Designing a minibinder against ketol-acid reductoisomerase

The target is the N-terminal Rossmann domain of ketol-acid reductoisomerase (NADP(+)), or KARI, from Geobacillus sp.

Target sequence: AKVYYNGDANEKYLQSKTVAIIGYGSQGHAHAQNLRDSGVNVIVGLRKGKSWEQAEKDGFAVYSVREATKQADIVMVLLPDEKQPNVYKEEIEPELQPGNALVFAHGFNIHFNQIVPPEHVDVFLVAPKGPGHLVRRTYTEGAGVPALIAVYQDVTGEAKQTALAYAKAIGATRAGVLET

Starting binder sequence: DRRREIRRYYLRNFVRDFRFVIYIFGRRSARAAGTANGAFIRRYNARYLREIARYYLEQMEEIEEEYGISFEEDDEEGGRGRELIELLRSFLR

Backbone model:
């Protein structure tokens, strides 16, 4: 398997795209802040509550999960694995448009068919191999946490390039990205 | 049974993931040897490996609690979970 680094990823695949980060926990904070620092247009999808207030305090435009999905080109699902299937079915699936990307940081729900994506979207994994605070901290220090990528579905022909661009934008290609 | 499938899924992933992390940080330490910043890079990588090892142990414990499984139980592949846990703990000393 090949390990990818900064020179193997092209930021153009995120240029002019909106990324919705669904969830604002450990990984959600890190992804949103790193993507924004890399120049990516980022919105956050949440239910009202403390995470919503924190994301607004951190300077993000925050919407309901459904509304964030509707506005986004790329939807990164960073909710706890056990909460994902219901939120996906009720709030994400109805709003996915042809050519969107549905992205996960853990493969459990895809592997065990708890989420079965529609045929009209790209589906891929970008999975940092460390805790969210390390993903954020290493980024601010000019380093990164290594990550895995996997393409489960590629309808646009660009899924792998988008996954690599996302991984670069969160700092992972500074350390190494393995395709599985 | 369902719990056995979940155990196998996570164990295989934890083994693959940590081997990749070791590979990446091992390469970085080797490439830094003999440079002016070599000692700093080695300490920096050791700190990161310690943090990641602790994180994996925590994740394994959370999965054990959530699904009622144990990675330390013997399985068809023997004591692979115990071996991984021992390896992870070795980075915490």
């Amino acid at each position: 398997a090949k390990v990818y680094y900064n020179g193997d990823a092209n930021e153009k695949y995120l240029q002019s795209k909106t990324v919705a980060i669904i969830g604002y926990g450990s990984q959600g904070h890190a992804h949103a802040q790193n993507l924004r620092d890399s120049g990516v247009n980022v919105i956050v999808g949440l239910r009202k509550g403390k995470s919503w207030e924190q994301a607004e305090k951190d300077g993000f435009a925050v919407y309901s999960v459904r509304e964030a999905t509707k506005q986004a080109d790329i939807v990164m699902v960073l909710l706890p694995d056990e909460k994902q299937p219901n939120v996906y079915k009720e709030e994400i699936e109805p709003e996915l448009q042809p050519g969107n990307a549905l992205v996960f940081a853990h493969g459990f729900n895809i592997h065990f068919n708890q989420i079965v994506p529609p045929e009209h979207v790209d589906v891929f994994l970008v999975a940092p191999k460390g805790p969210g605070h390390l993903v954020r901290r290493t980024y601010t220090e000019g380093a990164g946490v290594p990550a895995l990528i996997a393409v489960y579905q590629d309808v646009t022909g660009e899924a792998k390039q988008t996954a690599l661009a996302y991984a670069k934008a969160i700092g992972a290609t500074r350390a190494g990205v393995l395709e599985t | 049974d369902r719990r056995r499938e979940i155990r196998r899924y996570y164990l295989r992933n934890f083994v693959r993931d940590f081997r990749f992390v070791i590979y990446i940080f091992g390469r970085r330490s080797a490439r830094a040897a003999g440079t002016a910043n070599g000692a700093f890079i080695r300490r920096y990588n050791a700190r990161y490996l310690r943090e990641i090892a602790r994180y994996y142990l925590e994740q394994m414990e959370e999965i054990e609690e959530e699904y009622g499984i144990s990675f330390e139980e013997d399985d068809e592949e023997g004591g692979r979970g115990r071996e991984l846990i021992e390896l992870l703990r070795s980075f915490l000393r």

Every structure and every effect on binding described here is computed, and none is measured in an experiment.

1. What happens when the binder's first helix takes I6→W/Y9→N/F20→L/V21→E? The variant is predicted to bind far more weakly than the starting design, which remains the baseline. In that design, binder I6 and Y9 lie against target F108 and F112, while binder F20 covers target P146, L148, V177 and L178, and binder V21 only grazes the surface. Losing two aromatic rings may be costly, but the variant cannot be placed reliably on the target, so its contacts offer no explanation.

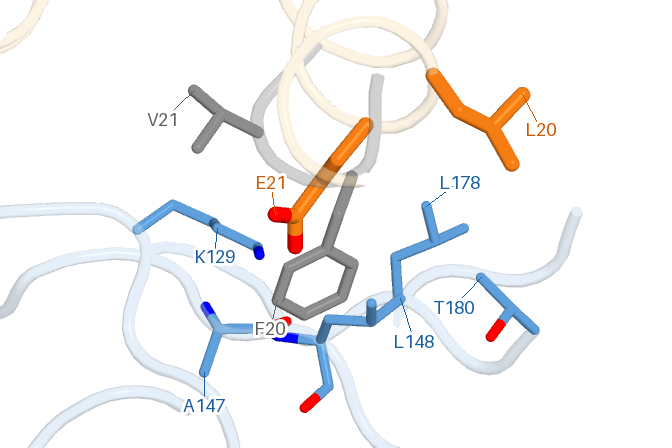
F20→L/V21→E near target K129, L148 and L178, with the old binder laid onto the new pose, old side chains in gray, new ones in orange and target residues in blue. Throughout, dashed lines are the polar contacts of just the one model drawn; a bond that most other predictions lack is treated as absent in the text.

2. How does F20→L/Y55→Q fare? This design is expected to be a much weaker binder. Leucine at binder position 20 still reaches target L148 and L178 but gives up P146 and V177. On the binder's second helix, Y55 lies across target G130 and P131, whereas glutamine meets only P131. Both rings seem to supply useful breadth, though their shares of the loss cannot be separated.

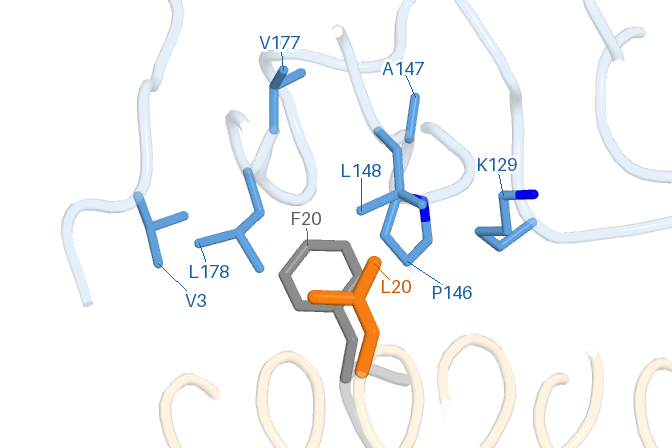
F20→L beside target P146, L148, V177 and L178.

3. What about E66→R/Y67→F, farther along the second helix? The pair is predicted to stabilize the complex slightly and enters the baseline. Binder E66 holds a negative charge near target E82, and arginine turns that likely repulsion into a salt bridge. Either ring at binder position 67 rests on target F108. The charge reversal is the more obvious explanation, although it is not tested alone.

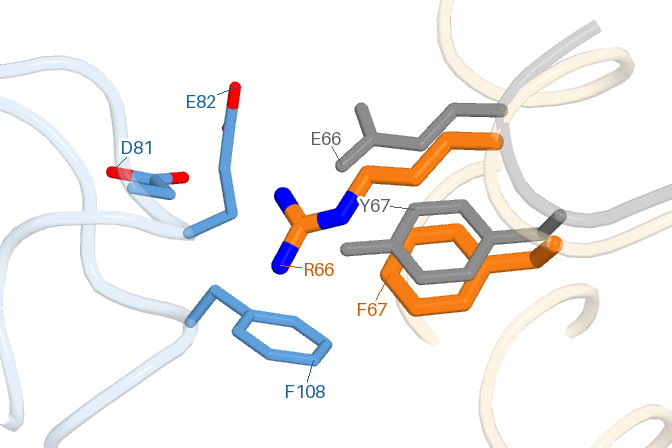
E66→R/Y67→F with target D81, E82 and F108.

4. Does Y9→W/Y10→Q change anything? Predicted binding stays about the same, and the baseline stands. Binder Y9 hydrogen bonds to the backbone of target G107 and F108. Tryptophan trades those bonds for one to target H111 and spreads across H106, G107, F108, H111 and F112. Meanwhile, glutamine at binder position 10 largely lets go of target F108, so a gain and a loss may cancel.

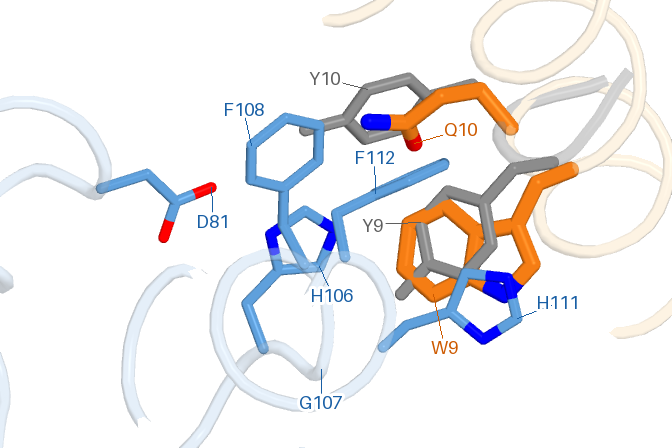
Y9→W/Y10→Q with target H106, G107, F108, H111 and F112.

5. And if the pairing is Y9→W/R28→Q? Now the design is predicted to bind more tightly, and both mutations are carried forward. Binder W9 makes the same broad contact and hydrogen bond, while the retained Y10 adds contact with target H106. Binder position 28 goes from no lasting contact to merely brushing target A175. The large indole ring plausibly suits its aromatic neighbors on the target, though R28→Q may also contribute.

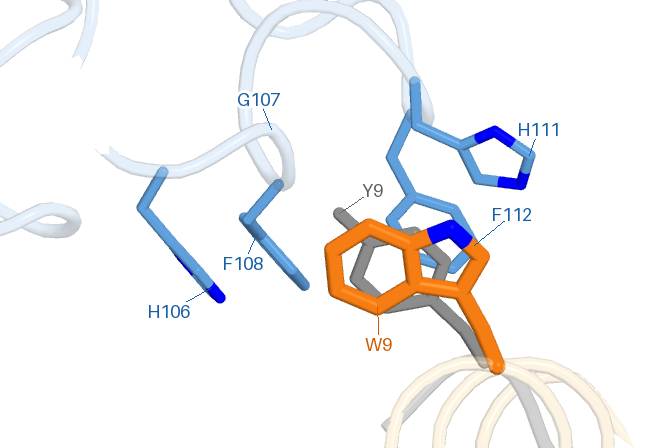
Y9→W among target H106, G107, F108, H111 and F112.

6. What follows from I6→M/Y23→L/F25→W/I52→Q? Together they are predicted to destabilize the complex greatly. Binder M6 touches target F108 as well as F112, but position 23 loses its faint contact with target V3, and position 25 leaves target P146. Binder Q52 gains a hydrogen bond to the backbone of target K129, yet sets a polar amide against target L134. Poorer hydrophobic matching may outweigh the new contacts.

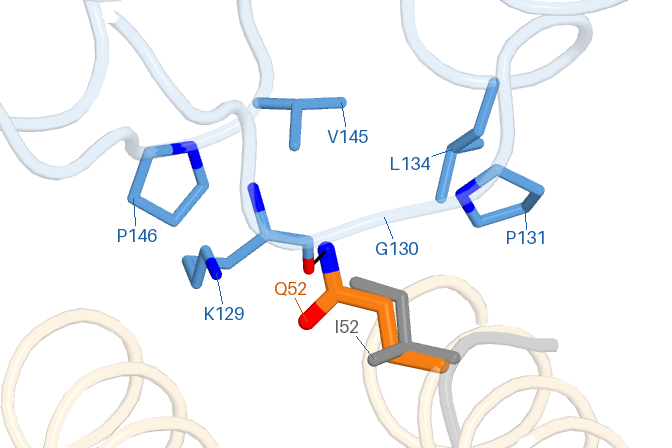
I52→Q near target K129, G130, P131 and L134.

7. Where does F20→H/Y44→F/Y55→V/F67→G take the design? A far weaker binder is expected. Of the largely nonpolar patch under binder F20, the more polar histidine keeps only target L178. Binder F44 lacks the hydroxyl that bonds to target E141, binder V55 misses target G130, and glycine at 67 has no side chain to offer target F108. With losses at four sites, no single mutation can take the blame.

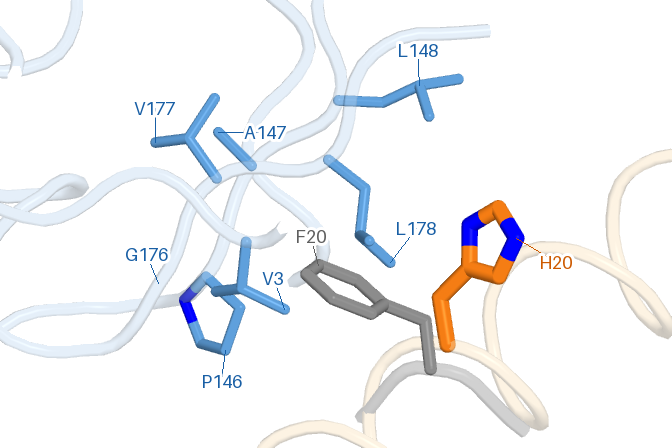
F20→H with target V3, P146, L148, V177 and L178.

8. How does the complex respond to W9→T/Y56→E? The variant is predicted to bind more weakly. Threonine keeps contact with target H111 and F112 but loses H106, G107, F108 and the hydrogen bond. Binder Y56 leans on target K129 and bonds to its backbone. Glutamate might seem a natural partner for that lysine, yet it makes no stable contact: opposite charges do not guarantee a salt bridge.

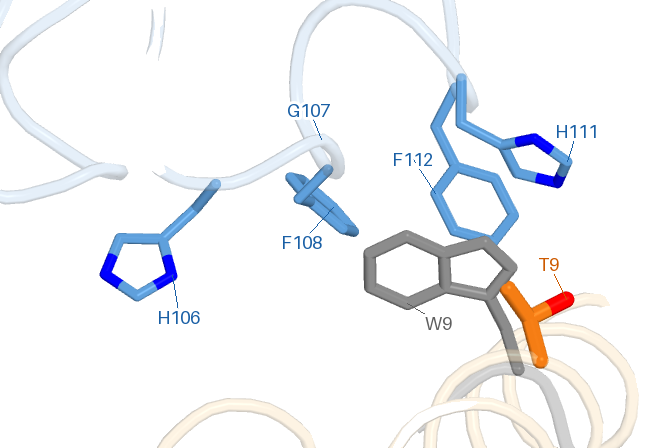
W9→T beside target H106, G107, F108, H111 and F112.

9. What would you expect from Y23→W/Y55→M? Computed binding hardly moves, so neither is kept. Binder W23 settles more fully against target V3, and binder M55 covers target G130 and P131 as tyrosine does. This suggests that position 55 can do without a ring if its side chain still spans both loop residues.

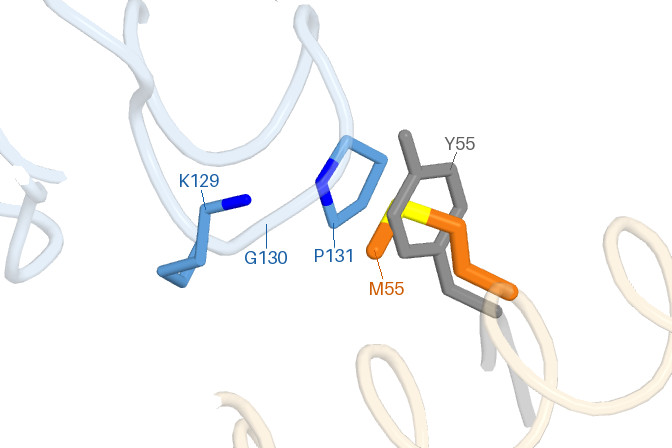
Y55→M against target K129, G130 and P131.

10. Which way does I24→V/R27→L tip the balance? Neither way: the variant is predicted to bind about as tightly as the baseline, which stays. Valine preserves isoleucine's contacts with target P146 and A175. Leucine gives up the hydrogen bond from binder R27 to target Y5, so that bond appears dispensable in this setting.

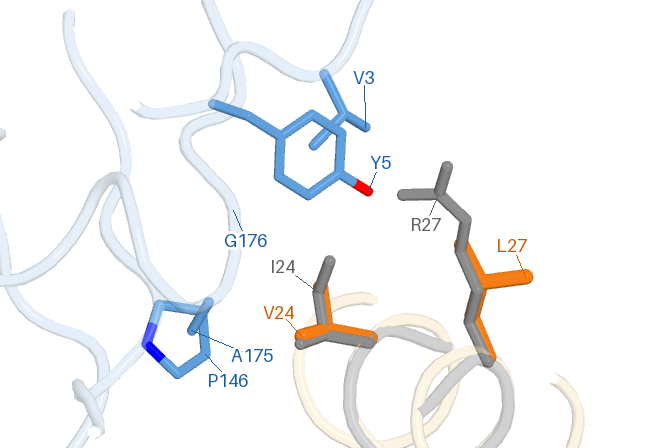
I24→V/R27→L near target Y5, P146 and A175.

11. What does W9→L/R27→V do? It is predicted to destabilize the complex. Leucine, like threonine, reaches only target H111 and F112, and binder V27 loses touch with target Y5. Since losing the bond to Y5 is tolerated in round 10, binder position 9 is the likelier cause. Hydrophobic character alone seems not to replace a broad ring that can donate a hydrogen bond.

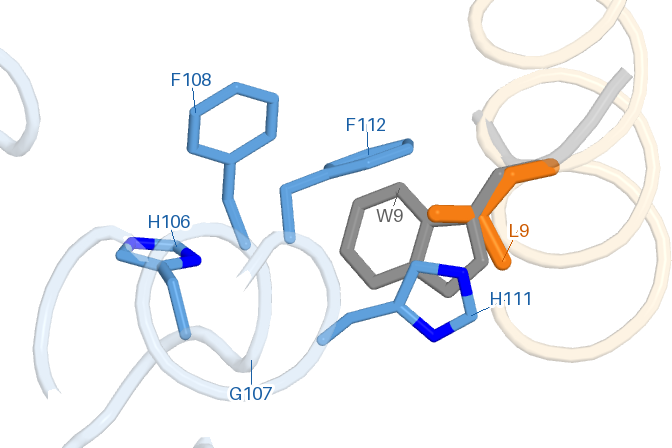
W9→L with target H106, G107, F108, H111 and F112.

12. How do the adjacent mutations I24→Y/F25→N play out? The result is expected to be a weaker binder. Tyrosine keeps the contacts with target P146 and A175 and adds a hydrogen bond to the A175 backbone, but binder N25 abandons target P146. Elsewhere, binder F20 loses target V177 and binder Y44 loses target E141. The new bond apparently cannot repay these losses.

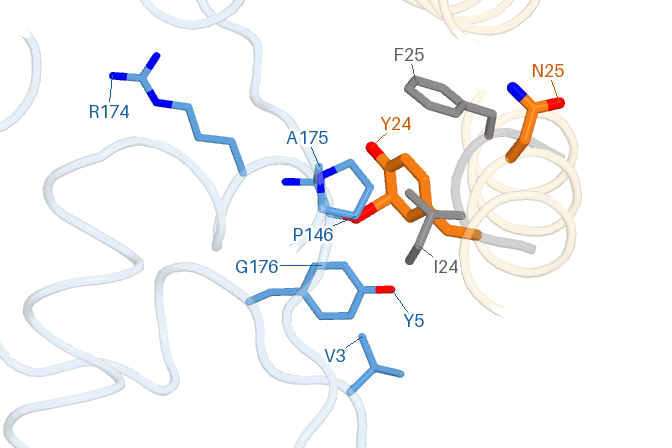
I24→Y/F25→N beside target P146, R174, A175 and G176.

13. What if two rings each gain a hydroxyl, through F20→Y/F67→Y? The design is predicted to bind more weakly. Binder Y20 shifts away from target V3, P146 and V177 toward T180, and binder Y67 only skims target F108. A hydroxyl is costly to bury without a partner, which may explain the shift on this nonpolar surface, although the two mutations are not tested apart.

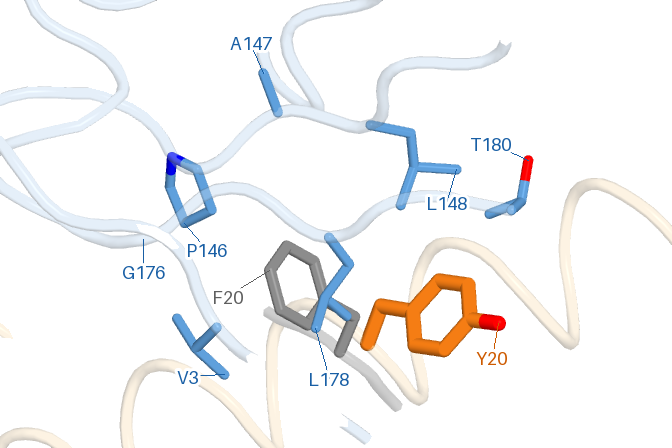
F20→Y among target V3, P146, L148, L178 and T180.

14. What comes of E51→K/I52→M? These mutations are predicted to destabilize the complex. Binder E51 forms a salt bridge with target R137 and a hydrogen bond with target H133. Lysine loses both and rests on target L134, while binder M52 moves off L134 toward target K129 and G130. The lost charge pairing is a plausible cause, and the rearranged packing may add to it.

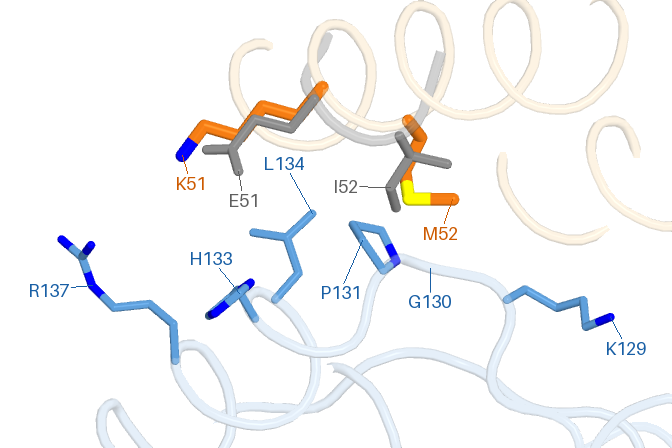
E51→K/I52→M with target K129, G130, H133, L134 and R137.

15. And what of valine on both helices, W9→V/Y55→V? This variant is predicted to bind much more weakly. Binder V9 retains only target H111 and F112, with no hydrogen bond, and binder V55 retains only target P131. As in earlier rounds, short side chains seem unable to cover these two surfaces.

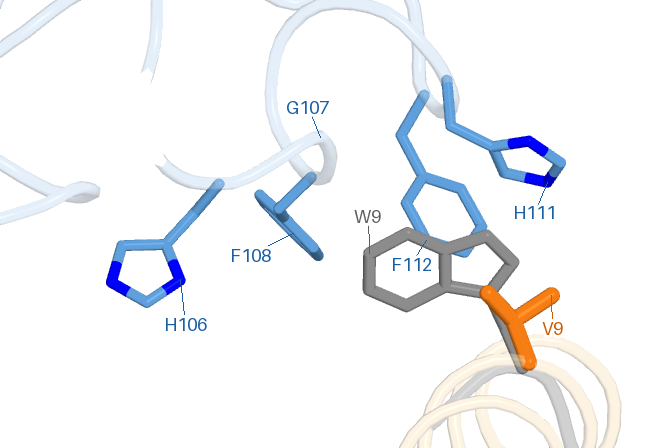
W9→V near target H106, G107, F108, H111 and F112.

16. What is the effect of Y10→Q/R31→A/Y44→R/Y56→H? The design is expected to be a stronger binder and becomes the baseline. Binder H56 preserves the hydrogen bond to the backbone of target K129, and position 31 has no lasting contact before or after. Binder Q10 largely withdraws from target H106 and F108, and binder R44 loses the bond to target E141. These local changes do not explain the gain. It may arise elsewhere, as binder R2 now lies against target F112 and bonds to its backbone, and binder I6 picks up target F108.

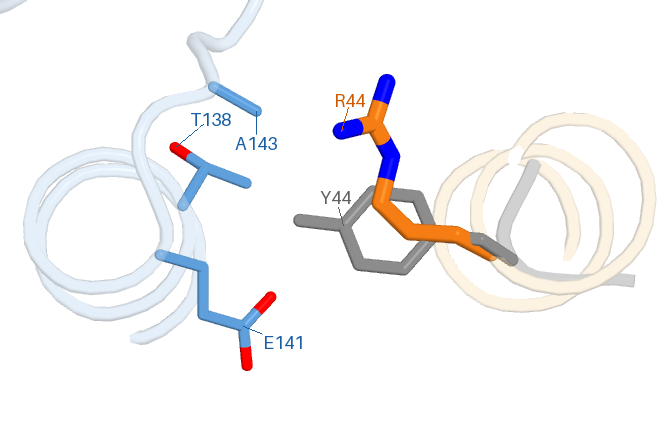
Y44→R beside target T138, E141 and A143.

The best design is that of round 16, which also carries the mutations of rounds 3 and 5. It is predicted to bind far more tightly than the start, and its interface is modelled with confidence.

Final binder sequence: DRRREIRRWQLRNFVRDFRFVIYIFGRQSAAAAGTANGAFIRRRNARYLREIARYHLEQMEEIEERFGISFEEDDEEGGRGRELIELLRSFLR

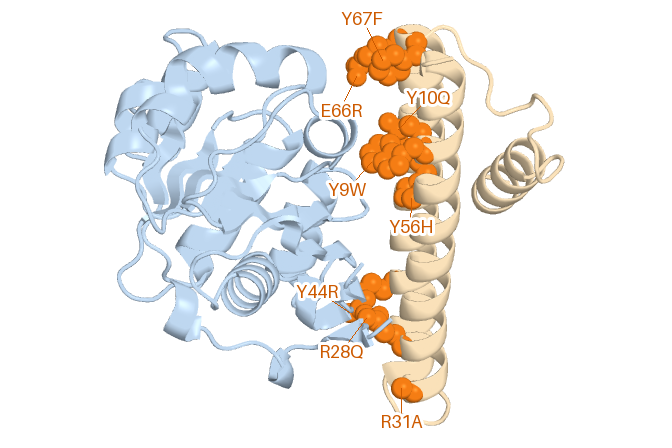
The whole final complex, with the target in pale blue, the binder in pale orange and side chains that differ from the start as orange spheres.

So what does this target want from a binder? On the binder's first helix, the predictions favor a broad aromatic hydrogen bond donor, preferably tryptophan, at position 9 against target F108, H111 and F112. They favor phenylalanine at 20 on the nonpolar patch around target P146, V177 and L178, supported by isoleucine or valine at 24 and phenylalanine at 25.

On the second helix, they favor glutamate at 51 facing target R137, isoleucine at 52 on target L134, and tyrosine or methionine at 55 across target G130 and P131. Histidine or tyrosine at 56 reaches the backbone of target K129, arginine at 66 pairs with target E82, and phenylalanine at 67 meets target F108.

The choices to avoid are smaller side chains at binder position 9, leucine or polar rings at 20, valine or glutamine at 55, and replacements that break the contacts of 25 or 51. Each appears in variants predicted to bind more weakly, though always alongside other mutations, so each preference remains an inference.